The target is the Hpt domain protein from Planctomycetota.

Target sequence: MNSAVAAKRVLVSQLLAEDADMRDIVEEFVAGLDARVAELRAAYDRLDWDNLAMFAHRLKGAGGSYGYPDIGRIGAALEADFRVRRGDNFGAAIAELDELVRAARAGLSVR

Starting binder: MVLTPEEARRELKALADQARRELRVIFGGILESEDPDAYVEQHDRSFAEYRRQKAEIKEAGRRGQ

Co-folded model of the target and the binder:
């Protein structure tokens, strides 16, 4: 039985895995993820709960549609928190999102 | 329906080109609009139709081998 193994995360988009012809669309999304994280951070610095909820909602939808369900789940969890003006999990969620962004970039190199 | 392998490749390319154009617009709506849910629903429909047509073309090409 394996103990936990620290491994490089590689996330291959389900959309890209289904069809290699969708690579450029997926690459555009992944390239823009740093901007999505930055807008969440900026809105959080302002405690702008309405924009935070909208940005998280968009990330939820885009994560699912671009074939990154883990990114979508983080967006959904953040949206739920932001709609009740809760931010306790923001730091942890952003750290995981940063890791998933790196893993998504790694997944673009897989054929 | 039956397609030669060359016809099937050509049809798959045209389908992929069209799907990319449609999905790029839809994805812009998800990321930028005030109603992302409407665009997610549109994505689900458009992608399901793309997958259906892709499978049909692949089957037609397989029969023409």
């Amino acid at each position: 039985m394996n103990s936990a193994v620290a491994a490089k995360r590689v996330l291959v988009s389900q959309l890209l895995a289904e069809d290699a012809d969708m690579r450029d669309i997926v690459e555009e999304f992944v390239a823009g993820l740093d901007a999505r994280v930055a807008e969440l951070r900026a809105a959080y610095d302002r405690l702008d709960w309405d924009n935070l909820a909208m940005f998280a909602h968009r990330l939820k939808g885009a994560g699912g549609s671009y074939g990154y369900p883990d990114i979508g789940r983080i967006g959904a969890a953040l949206e739920a928190d932001f709609r009740v003006r809760r931010g306790d999990n923001f730091g942890a969620a952003i750290a995981e999102l940063d890791e998933l962004v790196r893993a998504a970039r790694a997944g673009l190199s897989v054929r | 329906m039956v397609l030669t392998p060359e016809e099937a490749r050509r049809e798959l390319k045209a389908l992929a080109d069209q799907a990319r154009r449609e999905l790029r617009v839809i994805f812009g709506g998800i990321l930028e609009s005030e109603d992302p849910d409407a665009y997610v629903e549109q994505h689900d429909r458009s992608f399901a139709e793309y997958r259906r047509q892709k499978a049909e073309i692949k089957e037609a090409g397989r029969r023409g081998q």

Every structure and binding effect here comes from computation, and none has been measured.

## Round 1: Positions 32 and 40

Carrying E32P+V40F, the binder is probably much weaker than the starting design, our current lead. In the lead, the backbone of binder Glu32, at the end of the first helix, hydrogen-bonds to target Arg58, and Val40, on the second helix, rests against target Gly61. The mutant cannot be placed reliably. Proline may distort that backbone, or phenylalanine may be too large for such a close approach.

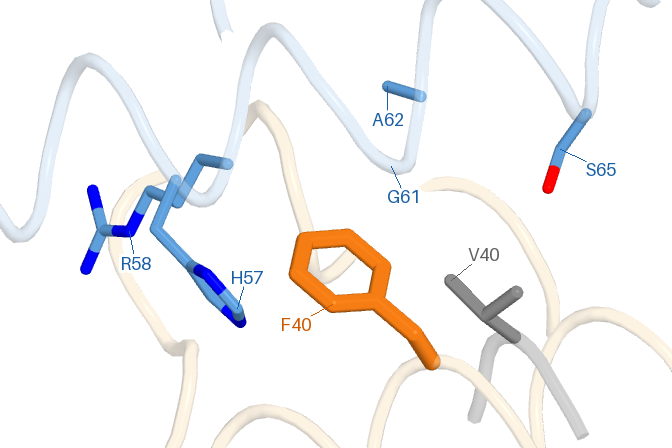
V40F near target His57, Arg58, Gly61, Ala62 and Ser65, with the old side chain gray, the new one orange and target residues blue. Only one of the repeated predictions is pictured each time, with dashes for its possible hydrogen bonds; the discussion ignores those that don't recur across predictions.

## Round 2: Position 43

H43K renders the binder more potent at binding, by prediction. His43, on the second helix, touches target Ser65 and hydrogen-bonds to its backbone. Lysine also touches and hydrogen-bonds to that serine, and its flexibility may let the helices settle more closely. Binder Leu23 and Phe47 now reach target Met22, and Leu31 reaches target Tyr66, although Tyr50 loses its hydrogen bond to target Asp19. This becomes the current lead.

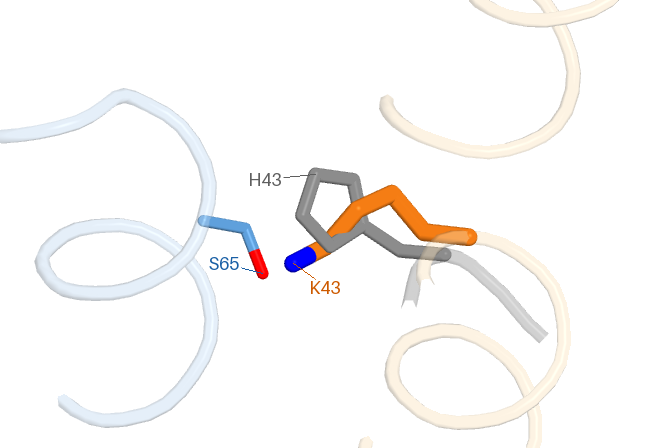
H43K beside target Ser65.

## Round 3: Positions 23, 47 and 50

Computed for L23A+F47Y+Y50F: far weaker binding. All three original side chains gather around target Met22, with Phe47 also against target Leu15. The mutant has no dependable binding mode. Shrinking Leu23 could open a gap in this hydrophobic cluster, but the two aromatic swaps come with it, so we cannot assign blame.

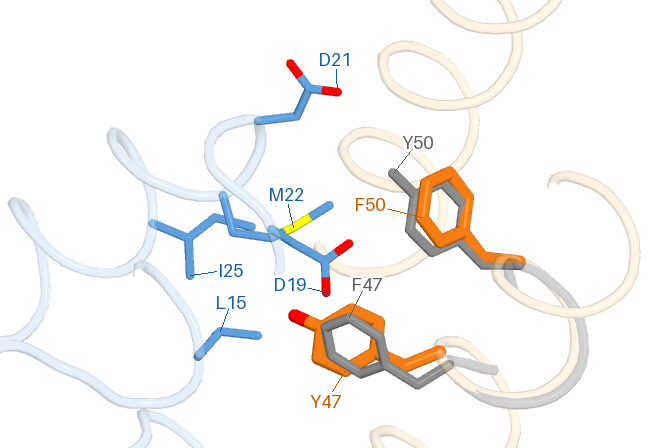
F47Y and Y50F laid onto the earlier pose, near target Leu15, Asp19, Asp21, Met22 and Ile25.

## Round 4: Positions 23, 24 and 40

Here's my read on L23F+R24W+V40Y: probably a large loss in affinity. Binder Arg24 lies against target Ile25 and forms a salt bridge with Glu28, while tryptophan finds no lasting partner. Tyr40 likewise gives up valine's contact with target Gly61, and Phe23 moves from target Met22 to Ile25. The whole binder shifts, pulling Phe27 off target Leu15 and Ile25. Together, these rings seem too bulky for the original fit.

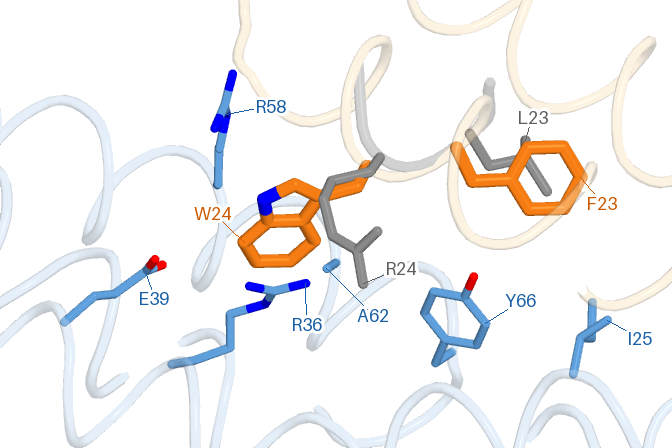
R24W and L23F with the old binder laid onto the new pose, near target Ile25, Arg36, Glu39, Arg58, Ala62 and Tyr66.

## Round 5: Positions 31, 36 and 43

With L31V+P36L+K43R, we probably have a much weaker binder than the current lead. Binder Leu31 nestles among target Phe29, Ala62 and Tyr66. Pro36 starts the second helix against target Met54, His57 and Arg58, and Lys43 bonds to Ser65. No convincing complex emerges for the mutant. Valine may fall short of leucine's reach, and leucine lacks proline's compact rigidity, though neither is tested alone.

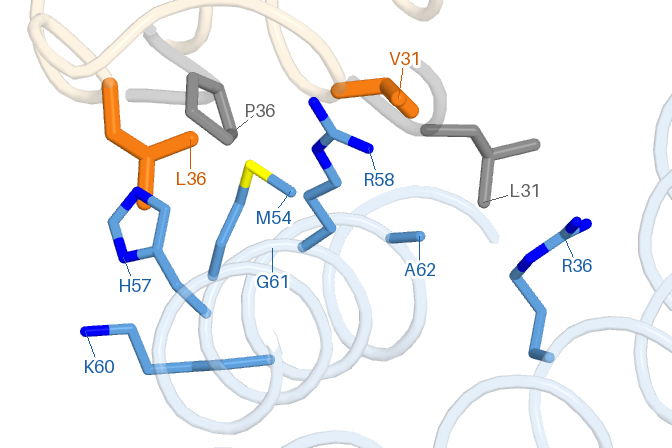
L31V and P36L near target Arg36, Met54, His57, Arg58, Gly61 and Ala62.

## Round 6: Positions 32, 37 and 54

E32W+D37T+K54N is predicted to leave the binder far less potent. In the lead, binder Asp37 hydrogen-bonds to target His57, Lys54 pairs with target Asp19, and the Glu32 backbone bonds to target Arg58. Where the mutant sits is uncertain. Removing all three charges may weaken the polar attachments at both ends of the interface.

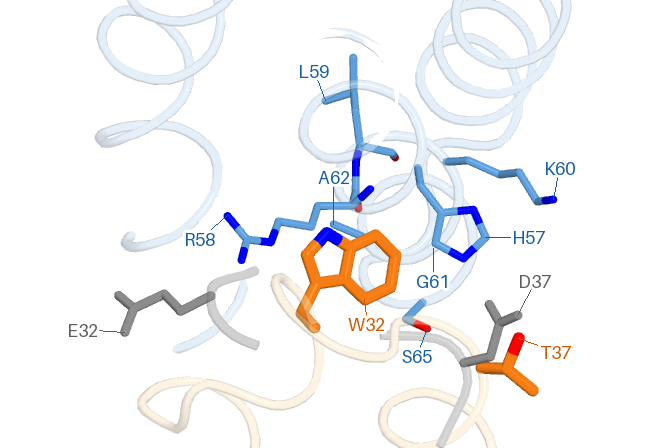
E32W and D37T laid onto the earlier pose, near target His57, Arg58, Gly61 and Ala62.

## Round 7: Positions 24, 36 and 43

For R24K+P36L+K43Q, the computation gives much weaker binding, again without a trustworthy placement. Lysine keeps Arg24's charge but has less reach toward target Glu28, and glutamine removes the charge beside target Ser65. Both variants with P36L have now fared badly, which suggests that proline matters against target Met54, His57 and Arg58. Both also replace Lys43, however.

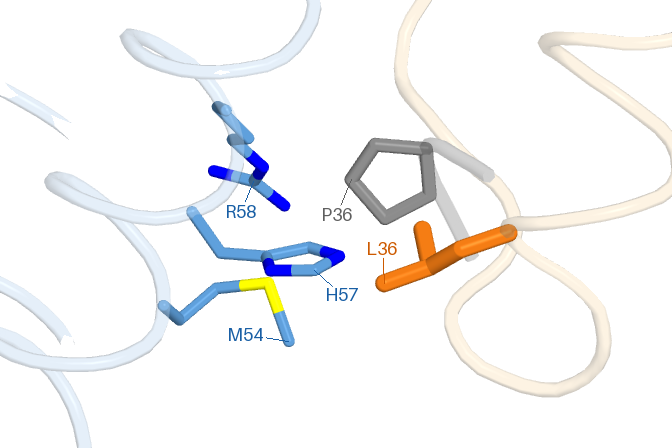
P36L laid onto the earlier pose, beside target Met54, His57 and Arg58.

## Round 8: Positions 16, 20 and 34

My read on A16Y+R20Q+E34D is a probable steep drop in affinity. On the first helix, Tyr16 keeps alanine's contact with target Asp21 and adds a hydrogen bond to Asp24. Gln20 preserves arginine's bond to the target Asp21 backbone and its contact with Ile25. In the binder's loop, Glu34 only grazes the target, whereas Asp34 forms a salt bridge with Arg58. These contacts look favorable and do not explain the loss.

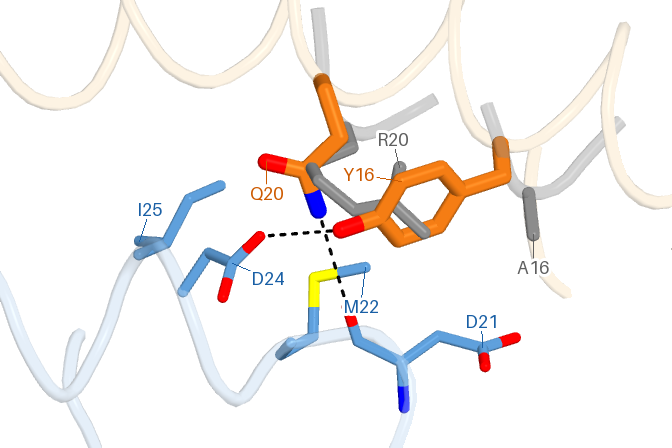
R20Q and A16Y near target Asp21, Met22, Asp24 and Ile25.

## Round 9: Position 27

Carrying F27H, the binder is probably far weaker than the current lead. Phe27 projects from the first helix into a largely hydrophobic patch made of target Leu15, Ile25, Ser65 and Tyr66. With histidine as the only change, the binding mode becomes unreliable. I infer that a smaller, polar ring is a poor filler for this patch.

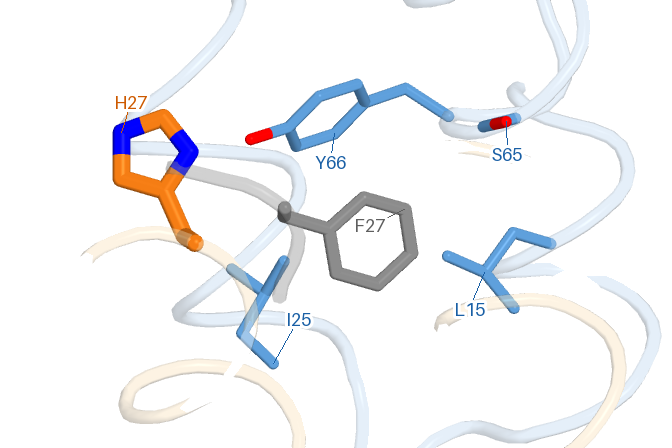
F27H laid onto the earlier pose, among target Leu15, Ile25, Ser65 and Tyr66.

## Round 10: Positions 31, 32 and 43

L31W+E32G+K43Y renders the binder less potent in the prediction. Trp31 keeps leucine's contacts with target Phe29 and Ala62 and adds Arg36, Arg58 and Leu59, but leaves Tyr66. The backbone bond to target Arg58 passes from position 32 to 31, and Tyr43 touches Ser65 without a hydrogen bond. Meanwhile binder Leu23, Phe27 and Ile30 lose target Met22, Leu15 and Gly61, respectively. The local gains seem to cost fit elsewhere.

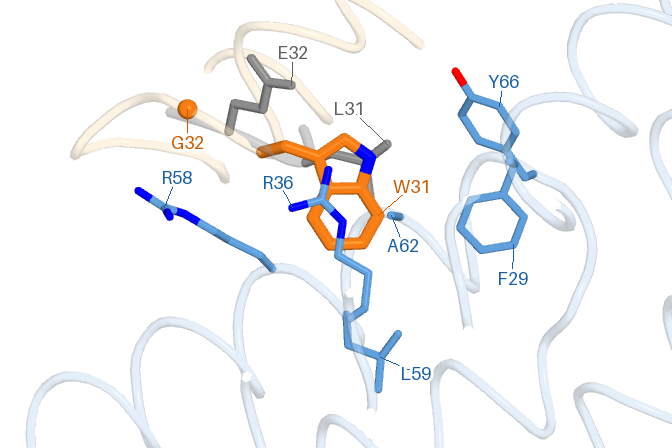
L31W and E32G near target Phe29, Arg36, Arg58, Leu59, Ala62 and Tyr66.

## Round 11: Positions 20 and 32

Computed for R20W+E32K: a sharp weakening of binding. Trp20 lies against target Asp24 and Ile25 but lacks arginine's bond to the Asp21 backbone. Lys32 keeps the backbone bond to target Arg58 while bringing a positive charge near it. Either the bulky ring or charge repulsion could be responsible.

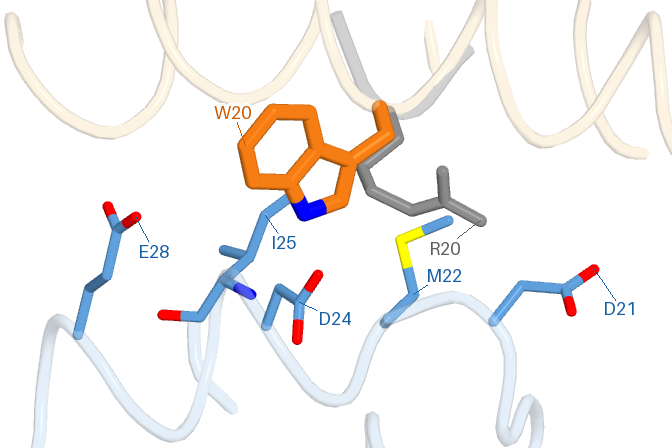
R20W near target Asp21, Met22, Asp24, Ile25 and Glu28.

## Round 12: Position 32

Here's how I read E32N: probably no real difference in affinity. Asparagine retains the backbone bond to target Arg58 and adds a hydrogen bond to target Arg36, which the backbone of binder Leu31 also reaches. Glutamate's charge thus looks dispensable, and the extra bonds may only repay the cost of displacing water. The current lead keeps Glu32.

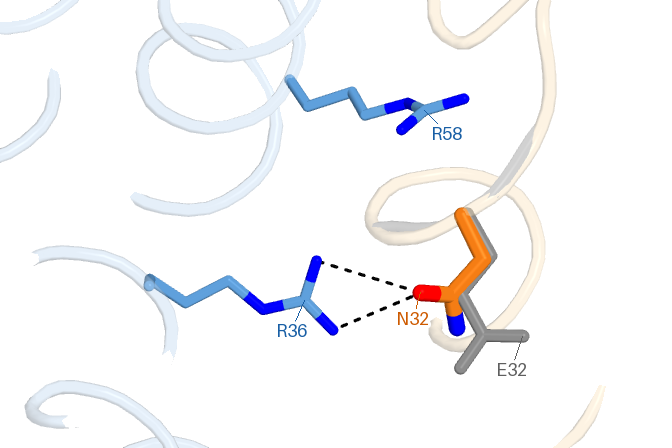
E32N beside target Arg36 and Arg58.

## Round 13: Positions 24 and 34

With R24P+E34Q, the binder probably holds the target much more weakly than the current lead does. The mutant yields no credible complex. Glu34 only brushes target Met54 and Arg58, so I suspect position 24. Proline there cannot replace the salt bridge to target Glu28, and it is likely to kink the first helix.

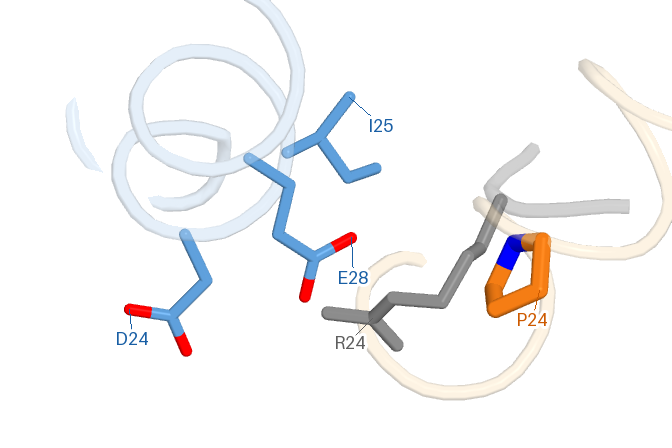
R24P laid onto the earlier pose, near target Asp24, Ile25 and Glu28.

## Round 14: Position 43

K43M is expected to make the binder far less potent. Methionine touches target Ser65 and Tyr66 but loses lysine's hydrogen bond to the serine. Binder Phe27 also slips off target Leu15 and Ser65, and Ile30 off Gly61. Since the two side chains are similar in shape, lysine's charged, hydrogen-bonding tip is likely what helps hold this region in place.

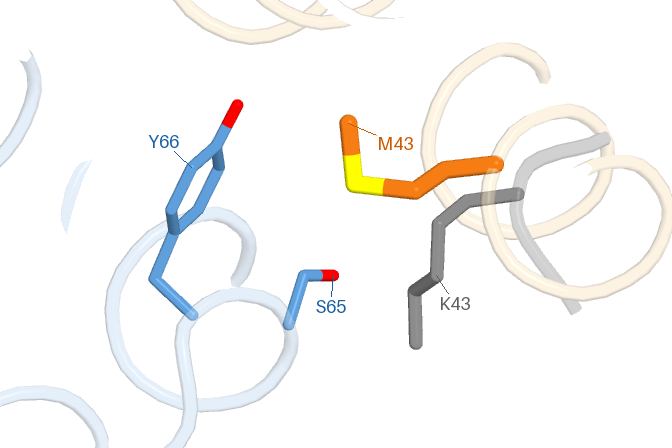
K43M beside target Ser65 and Tyr66.

## Round 15: Positions 23 and 50

The calculation for L23F+Y50K gives much weaker binding. Phe23 still meets target Met22, as leucine does, but Lys50 abandons tyrosine's contact with it. Binder Arg51 and Lys54 lose their salt bridges to target Glu18 and Asp19, and Arg20 its bond to the Asp21 backbone. Extra positive charge apparently cannot replace the ring here, even beside acidic residues, although Phe23 may share the blame.

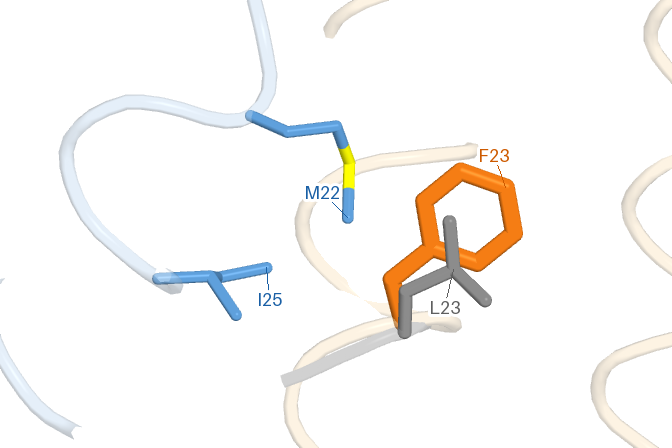
L23F beside target Met22 and Ile25.

## Round 16: Positions 20, 34 and 51

My read on R20V+E34D+R51A: probably a gain in affinity. Val20 gives up the bond to the target Asp21 backbone but stays against Ile25, a natural partner for a small hydrophobic side chain. Asp34 forms a salt bridge with target Arg58, while Ala51 forfeits those with Glu18 and Asp19. The backbone of binder Phe27 now bonds to target Tyr66, and Tyr50 regains its bond to Asp19.

E34D also appears in round 8 with the opposite result, so its bridge alone guarantees nothing. All three mutations pass into the current lead.

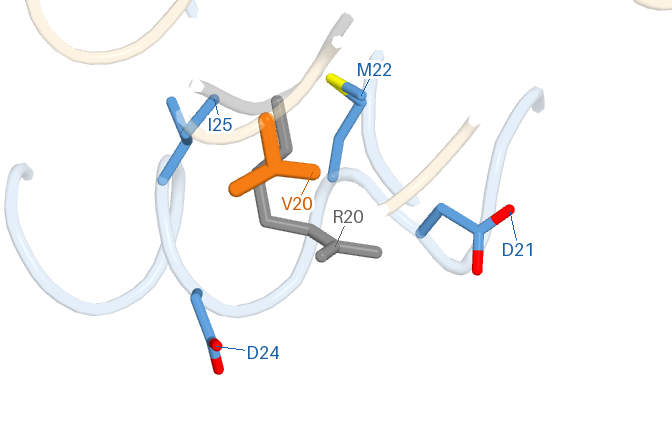
R20V near target Asp21, Met22, Asp24 and Ile25.

## Round 17: Positions 47 and 51

Carrying F47Y+A51R, the binder is probably stronger than the current lead. Tyr47 keeps phenylalanine's contacts with target Leu15 and Met22 and adds a hydrogen bond to Glu18. Where alanine has no stable partner, the restored Arg51 lies along target Glu18 and pairs with Asp19. Both suit this acidic edge, and both are kept. The loss in round 3 therefore likely depended on the mutations accompanying F47Y.

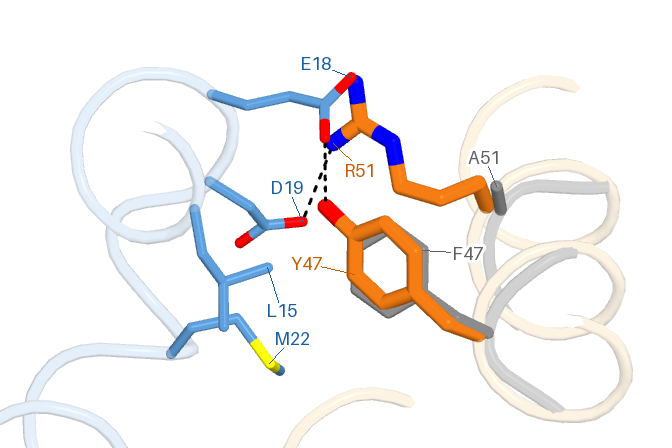
F47Y and A51R near target Leu15, Glu18, Asp19 and Met22.

## What the target wants

The best design overall is the one from round 17. It differs from the start by R20V+E34D+H43K+F47Y and is predicted to bind far better, with a confidently modelled interface.

Final binder: MVLTPEEARRELKALADQAVRELRVIFGGILESDDPDAYVEQKDRSYAEYRRQKAEIKEAGRRGQ

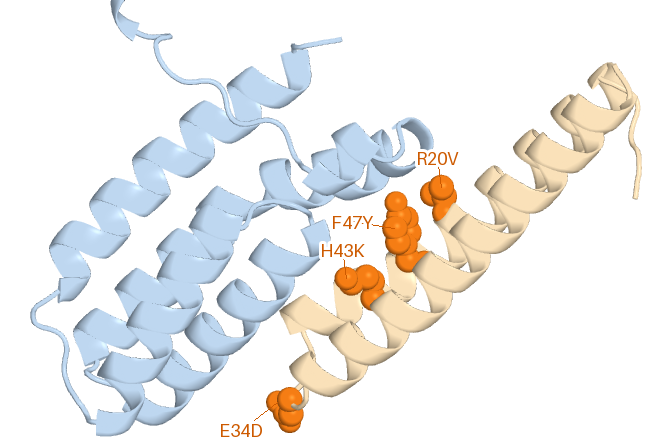
The final complex, with the target pale blue, the binder pale orange and side chains that differ from the start as orange spheres.

The predictions favor a closely fitted hydrophobic center. Binder Phe27 fills the patch at target Leu15, Ile25 and Tyr66, flanked by Val20 against Ile25, Leu23 against Met22 and Leu31 against Phe29 and Ala62. Binder Ile30, Pro36 and Val40 provide compact nonpolar surfaces along the target helix that runs from Met54 to Ala62.

Around that center, they favor matched polar groups: Arg24 for target Glu28, Lys43 for Ser65, Asp37 for His57, and Asp34 with the backbone of positions 32 and 33 for Arg58. At the target's acidic Glu18, Asp19 and Asp21, binder Tyr47 and Tyr50 combine hydrogen bonds with ring contacts to Met22, while Arg51 and Lys54 supply positive charge.

The clearest things to avoid, each tested alone, are a polar ring at binder position 27 and a nonpolar tip at 43. Combined mutations also argue, less firmly, against new prolines in the first helix, replacing Pro36, and large aromatics at 16, 20, 23, 24, 31, 32 or 40. In these models, an added contact tends to help only when the rest of the interface stays seated.